A minibinder against a Streptomycetaceae acetyltransferase

This site on a Streptomycetaceae acetyltransferase mixes nonpolar side chains with charged groups and exposed loop backbone. A binder has to cover the nonpolar surface while compensating the polar groups for the water they lose.

The target sequence is: MSAVTTPGTGLRPARPADLDAITDLHTEARAAYYRAGGCSDTELTSPEAWSRRRAAWQRAVRGDTRRVICAVRGGELTGVVAMGLPVDADVDAATVGQLHQIHVRPDCWGQGVGGTLHAAYVRFLREASLHTGVLEAWERNTRAHAFYTHHGWHPDGHRRPGPADADYVRLRLDVSL

The starting minibinder, 66 residues long, is: MPKYVSLKTFKKFLKILMGDEELREPLKELIKELKEKGYFDEIPRELFDKFVEVYHEYAKKLFPDN

Structure prediction before any mutation:
């Protein structure tokens, strides 16, 4: 398998060898958007939190109930997307698929990586004959909300408590099959 | 809301679910029930929901809070 070079971003399934890089990228992205939203929760960046995130990514990469796709440019991980079955009981798993994680390395923002990863998620929905996407986004992650609005996501009215007295907001996407 | 799930939709869902080895043993009795009843066009929503409940218990282990 050949690496895709600039200007293109290549997509490939995540592998166990990617776990440290995925975990580092996830940690960096979370720190960036929580900090921008006024959160200073040091637990989010602790070695213990990193280890828990890595273990979760390892389980996701091992099984098929999550699909994990890496975006790569010049041999380097630039982004990751995880998708699969929904986790909330009030979301209909017969018709809805979840966008579990989508992260782009901050120094690679603005280069179309997020859009490429999002397109892979929409393809997953179509392949699985799922008419609706669902995701949760921290209410103060304004960069992510701008990205999701651009791609057609809308709030469904469901909220749950998140950091810094701000909520996670649930969003829905309608997909033409 | 729908009282049934089409068998086509259910089979796609089940294929994803059974692709995870850790779910095969917890689903064993539900698979046995499914085969014994012999649905052909759609399955009762209640049976679909039992498969989803097994998945949700597994999903809690997969993505813990934090």
């Amino acid at each position: 398998m050949s690496a895709v070079t600039t200007p293109g971003t290549g997509l490939r399934p995540a592998r166990p060898a990617d776990l440290d890089a995925i975990t580092d990228l996830h940690t960096e992205a979370r720190a960036a958007y929580y900090r921008a939203g006024g959160c200073s929760d040091t637990e989010l960046t602790s070695p213990e939190a990193w280890s828990r995130r890595r273990a979760a990514w390892q389980r996701a990469v091992r099984g098929d109930t999550r699909r994990v796709i890496c975006a790569v440019r010049g041999g380097e991980l630039t982004g990751v997307v995880a998708m699969g079955l929904p986790v909330d009981a009030d979301v209909d798993a017969a018709t809805v698929g979840q966008l579990h994680q989508i992260h782009v390395r901050p120094d690679c923002w603005g280069q179309g990586v997020g859009g490429t990863l999002h397109a892979a998620y929409v393809r997953f929905l179509r392949e699985a004959s799922l008419h609706t996407g669902v995701l949760e986004a921290w209410e103060r992650n304004t960069r992510a909300h701008a990205f999701y609005t651009h791609h057609g996501w809308h709030p469904d009215g469901h909220r749950r408590p998140g950091p810094a007295d701000a909520d996670y907001v649930r969003l829905r996407l309608d997909v033409s099959l | 809301m729908p009282k049934y799930v089409s068998l086509k939709t259910f089979k796609k869902f089940l294929k994803i679910l059974m692709g995870d080895e850790e779910l095969r043993e917890p689903l064993k009795e539900l698979i046995k029930e499914l085969k014994e009843k012999g649905y052909f066009d759609e399955i009762p929503r209640e049976l679909f929901d039992k498969f989803v409940e097994v998945y949700h218990e597994y999903a809690k282990k997969l993505f813990p809070d934090n």

All structures and outcomes here are computed predictions, not measurements.

The first variant carries Y55T. The binder's Tyr55, in helix 3, lies against target Thr65 and Leu85 and hydrogen-bonds to Arg66 and the Leu85 backbone. In predicted binding, the variant underperforms the starting design. It cannot be placed reliably on the target, but threonine is probably too short to span these partners.

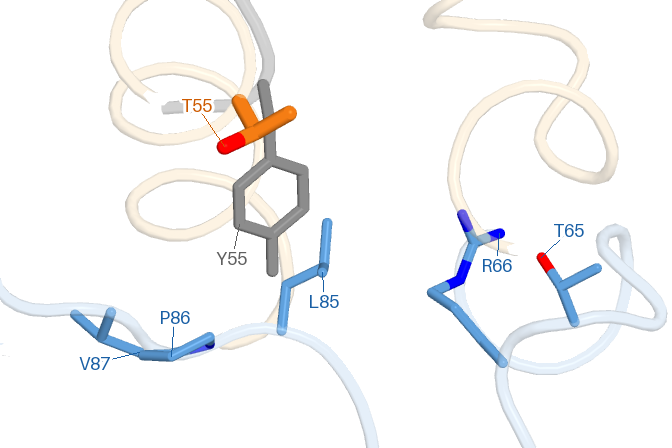
Y55T beside target Thr65, Arg66 and Leu85, with the old side chain gray, the new one orange and target residues blue. Here and below, any dashes link polar atoms that lie close in one sampled model; some don't hold up in repeat predictions, and the text doesn't count them.

L17V, L23I and F48L come together. Binder Leu17 grazes target Thr65 and Leu85, binder Leu23 grazes the same threonine, and binder Phe48 covers target Ala93 and Ala94. Binding is expected to fall sharply from the starting level. No dependable complex emerges; lost nonpolar bulk is a plausible cause.

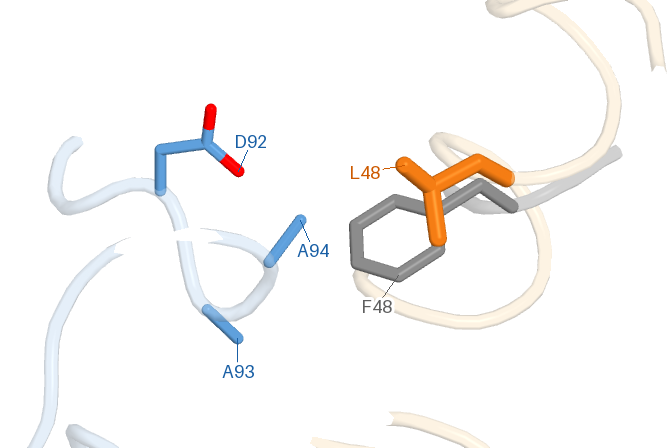
F48L beside target Asp92, Ala93 and Ala94.

F13V, Y55V and K61W alter the binder's Phe13, which rests on target Leu85, its hydrogen-bonding Tyr55, and its Lys61, which has no steady partner. Together they greatly reduce modelled binding. The pose is uncertain, though removing both rings probably leaves target Leu85 poorly covered.

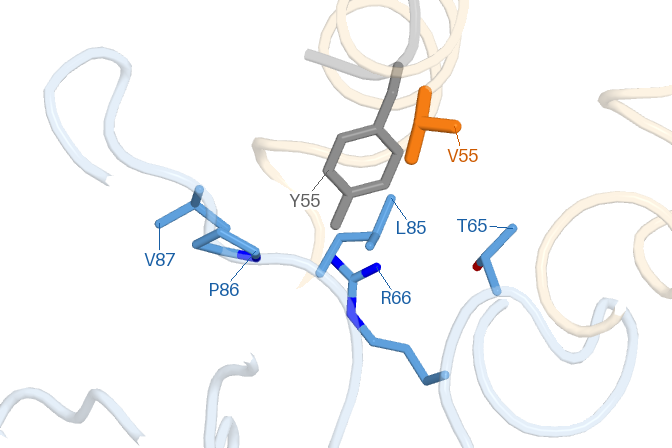
Y55V beside target Thr65, Arg66 and Leu85.

F48I changes only the ring over target Ala93 and Ala94. For predicted binding, it is detrimental. The binder finds no convincing position, which suggests that a branched side chain covers these small residues less well than a broad aromatic face.

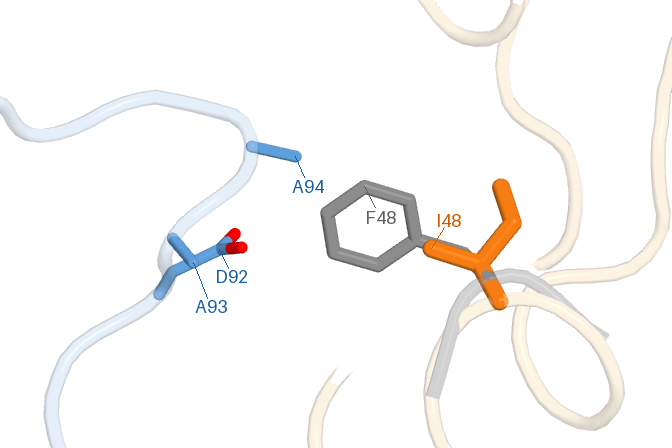
F48I beside target Asp92, Ala93 and Ala94.

E22Y and L62D replace binder Glu22, salt-bridged to target Arg62, and binder Leu62, which leans on target Arg59 and hydrogen-bonds to it through the backbone. The variant is predicted to underperform the starting design. Without a trustworthy pose, a lost ion pair cannot be told from lost packing as the cause.

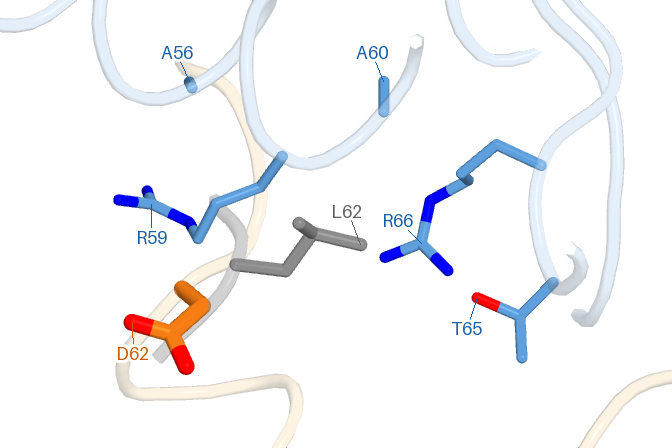
L62D beside target Ala56, Arg59 and Ala60.

M1F replaces the binder's N-terminal methionine, which makes no lasting contact. Binding is expected to increase greatly, and this becomes the best design so far. Binder Phe1 settles on target Val91 and Asp92, while binder Ile16 gains target Phe124. The rigid ring probably anchors a loose end to the target loop.

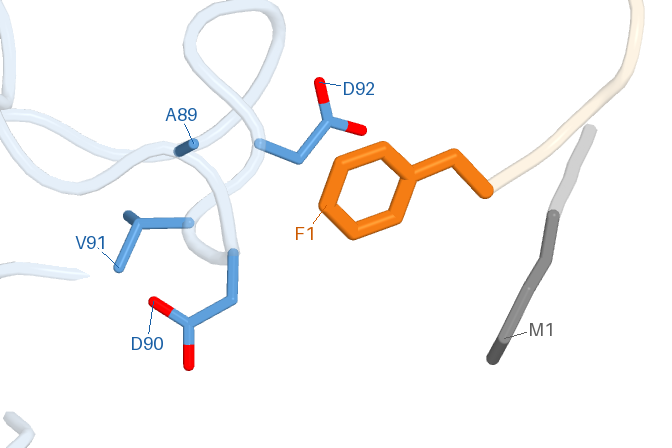
M1F beside target Asp90, Val91 and Asp92.

With Phe1 carried forward, I16H and R45K alter binder Ile16, set against target Thr65, Leu85 and Phe124, and binder Arg45, salt-bridged to target Asp92. The pair sharply reduces computed binding. Placement becomes unreliable. Histidine may be too polar for its patch, and lysine may hold a carboxylate less well than arginine.

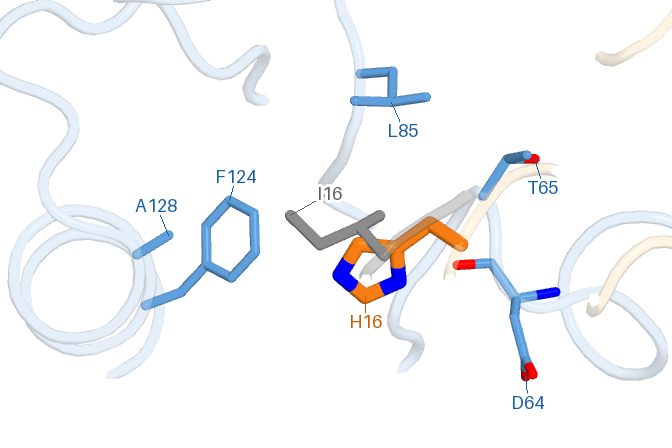
I16H beside target Thr65, Leu85 and Phe124.

F1M, L47I and N66D remove the ring from target Val91 and Asp92 and change binder Leu47 and Asn66, both without steady partners. The combination is predicted to be detrimental. Binder Asp66 forms a salt bridge with target Arg66, but binder Met1 keeps only target Asp92, and binder Ile16 leaves target Phe124. The new ion pair apparently fails to repay the lost packing.

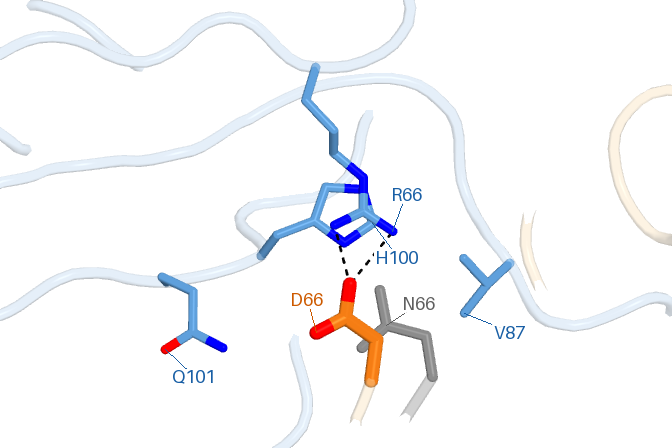
N66D beside target Arg66, His100 and Gln101.

E22H and F63Y change binder Glu22, now only brushing target Arg62, and binder Phe63, seated among target Ala56, Arg59, Ala60 and Arg66. In modelled binding, the variant underperforms the best design so far. Binder Tyr63 keeps that seat and adds hydrogen bonds to the target backbone, while binder His22 has no partner. The contacts do not clearly explain the decline.

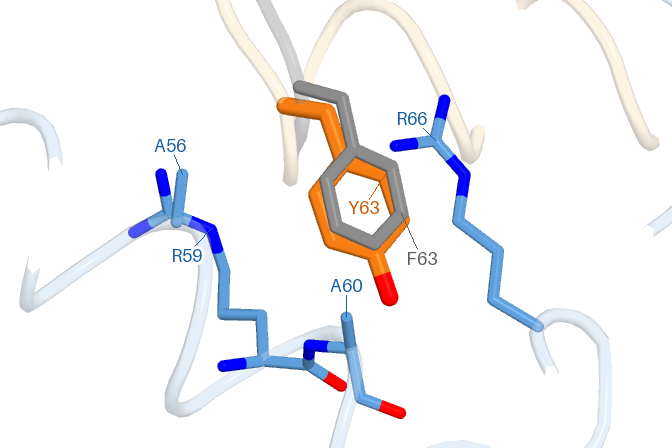
F63Y beside target Ala56, Arg59, Ala60 and Arg66.

I16Y, E22Y and R45E replace the isoleucine on target Thr65, Leu85 and Phe124, the glutamate near target Arg62, and the arginine paired with target Asp92. Binding is expected to drop steeply. The geometry is unresolved, but tyrosine may crowd the isoleucine's site, and binder Glu45 would probably repel the aspartate.

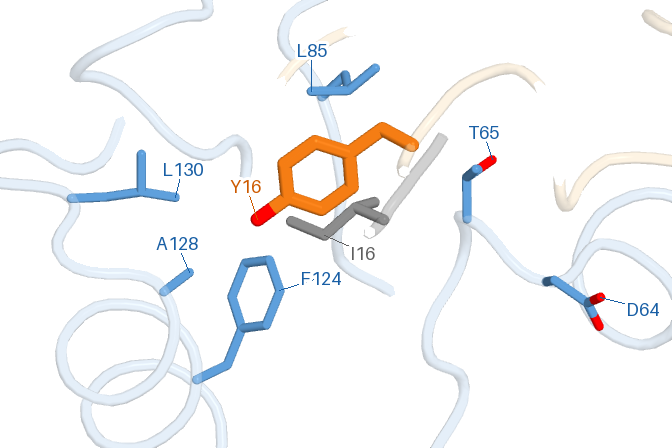
I16Y beside target Thr65, Leu85 and Phe124.

F1S exchanges the ring on target Val91 and Asp92 for a small polar side chain. In this binder, it greatly reduces predicted binding. The serine holds no contact, and binder Val5, Ile16 and His56 also lose interactions. The ring thus seems to steady the interface beyond its own patch.

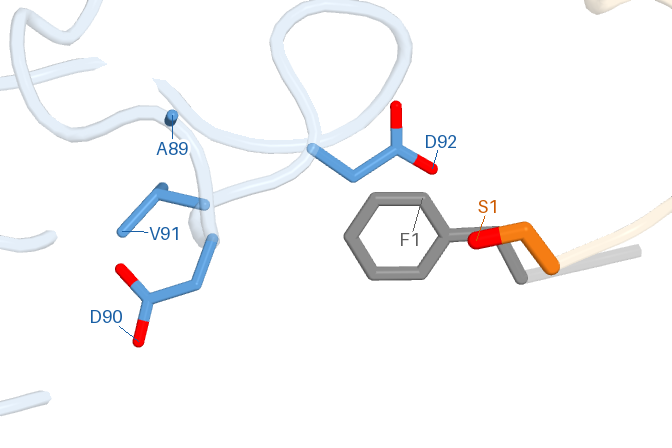
F1S beside target Asp90, Val91 and Asp92.

Y58W and N66F alter binder Tyr58, which skims target Thr65, and the binder's unengaged C-terminal Asn66. For predicted binding, the pair is beneficial, and both are carried forward. Binder Trp58 still only skims the threonine, whereas binder Phe66 nestles among target Ala56, Trp57, Ala60, Arg66, Ala82, His100 and Gln101. Binder Asp65 also gains a salt bridge to target Arg52. Filling the pocket is the likelier explanation, although neither replacement is tested alone.

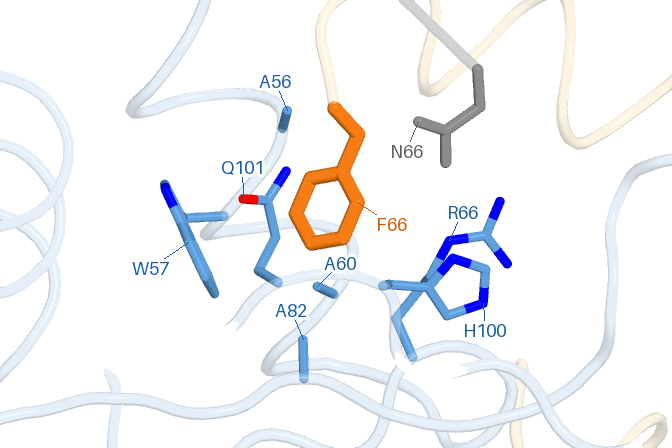
N66F beside target Trp57, Ala82 and His100, with the old binder laid onto the new pose.

D20E and I43V follow. Binder Asp20 touches target Gly63 and Thr65 and hydrogen-bonds to Thr65 and the backbone of Asp64 and Thr65; binder Ile43 has no steady contact. The variant is computed to underperform the best design so far. Glutamate keeps the local bonds and valine stays unengaged, but contacts with target Ala93, Arg52 and Arg66 are lost elsewhere, perhaps because the binder shifts.

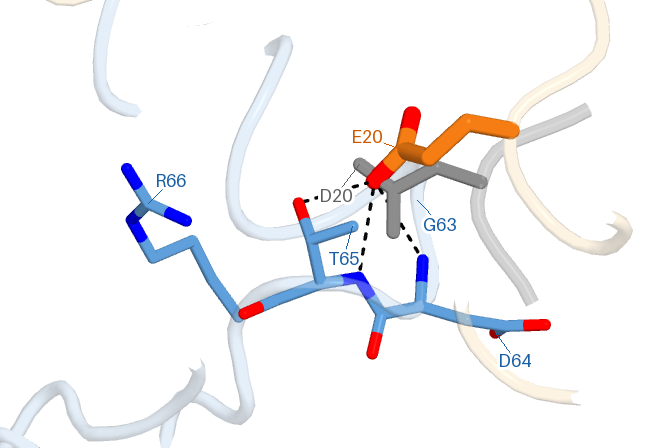
D20E beside target Gly63, Asp64 and Thr65.

L23I moves the branch point of a binder leucine at the edge of target Thr65. Binding is expected to decrease. The isoleucine loses that contact and, despite gains elsewhere, binder Asp20 loses its hydrogen bonds to the target backbone. Branching nearer the main chain may disturb the adjoining binder loop.

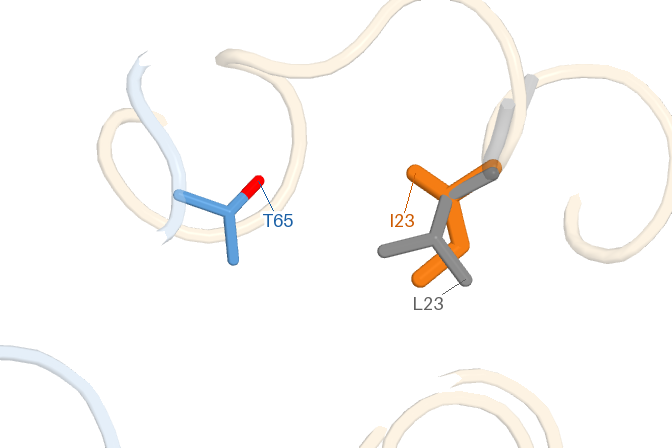
L23I beside target Thr65.

F1R, G19R and Y55F replace the ring on target Val91 and Asp92, a glycine lightly touching target Arg62, Gly63 and Asp64, and the tyrosine bonded to target Arg66 and Leu85. They greatly reduce modelled binding. No reliable arrangement is found; a lost anchor, crowding at the glycine and the missing hydroxyl could each contribute.

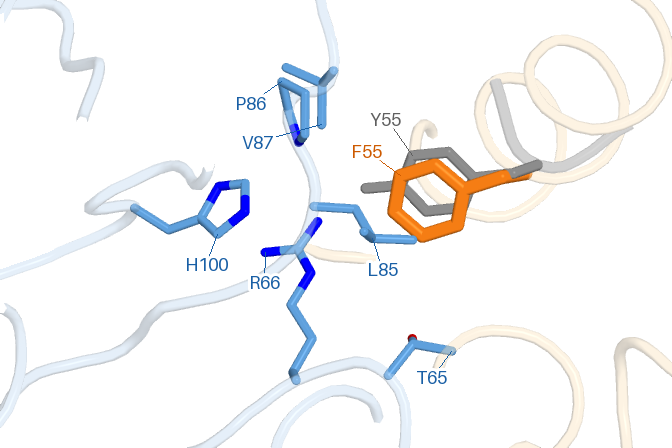
Y55F beside target Thr65, Arg66 and Leu85.

D20E alone lengthens the side chain bonded to target Asp64 and Thr65. It is predicted to be detrimental. The local bonds again survive, but binder Lys12 loses target Ala128 and Ser129, and binder Phe13 loses target Ala93. The extra methylene may displace the binder's helix 1.

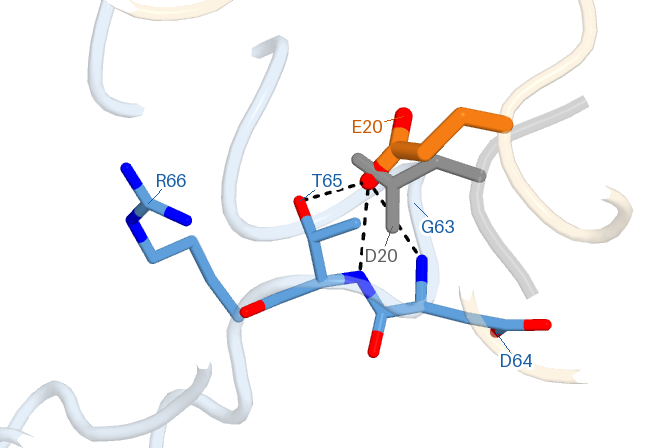
D20E beside target Gly63, Asp64 and Thr65.

D20E, at the same loop, next accompanies H56L and L62N. Binder His56 rests on target Val87 and Ala89 and bonds to the Pro86 and Val87 backbone; binder Leu62 lies against target Arg59. The variant is predicted to outperform the best design so far, and all three replacements are kept. Binder Glu20 and Asn62 preserve their predecessors' contacts, while Leu56 keeps the packing without the hydrogen bonds. Binder Tyr55 gains a bond to the target Pro86 backbone, and binder Phe1 reaches target Asp90. Since D20E alone is unfavorable, the gain probably depends on one or both companions, with leucine perhaps better suited to its nonpolar neighbors.

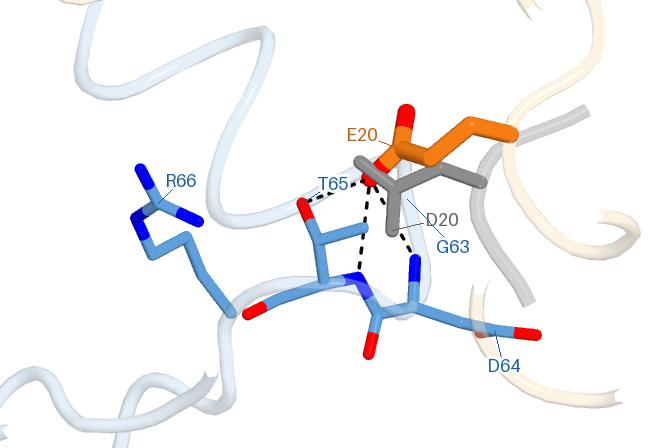
D20E beside target Gly63, Asp64, Thr65 and Arg66.

Y55W and F66E replace the tyrosine bonded to target Arg66, Leu85 and Pro86 and the ring in the target's Trp57 pocket. Binding is expected to fall far below that of the best design so far. Binder Trp55 retains the packing but bonds only to target Pro86. Binder Glu66 trades the pocket packing for a salt bridge to target Arg66 and a hydrogen bond to His100, probably a poor exchange, though either replacement may be responsible.

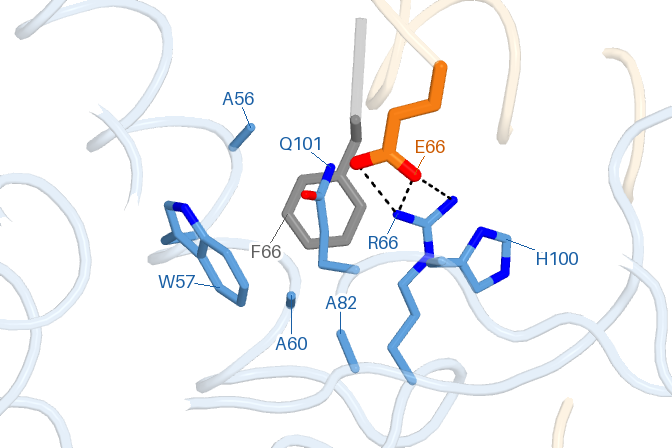
F66E beside target Trp57, Arg66 and His100.

The best design overall carries M1F, D20E, H56L, Y58W, L62N and N66F. Its interface is modelled with confidence, and its predicted binding is far better than at the start.

Its sequence is: FPKYVSLKTFKKFLKILMGEEELREPLKELIKELKEKGYFDEIPRELFDKFVEVYLEWAKKNFPDF

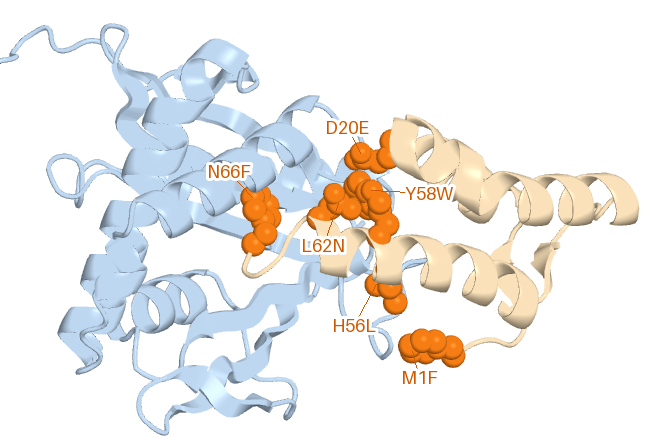
The whole final complex, with the target pale blue, the binder pale orange and side chains that differ from the start as orange spheres.

The predictions favor a binder with an aromatic ring at each end: Phe1 on the target loop around Val91 and, on less direct evidence, Phe66 in the pocket by target Trp57. Between them, they favor nonpolar binder residues Phe13 and Ile16 over target Leu85, Phe48 over target Ala93 and Ala94, and Phe63 by target Ala60. Binder position 55 is best served by tyrosine, which combines packing with hydrogen bonds. Polar support comes from binder Arg45 facing target Asp92 and a carboxylate at binder position 20 facing target Thr65, where glutamate is favored only alongside Leu56 and Asn62.

The predictions argue against shrinking the interface rings, adding a hydroxyl to binder Phe63 or changing binder Leu23 to isoleucine. Variants that put polar groups at the nonpolar anchors also fare poorly, even when a new salt bridge forms.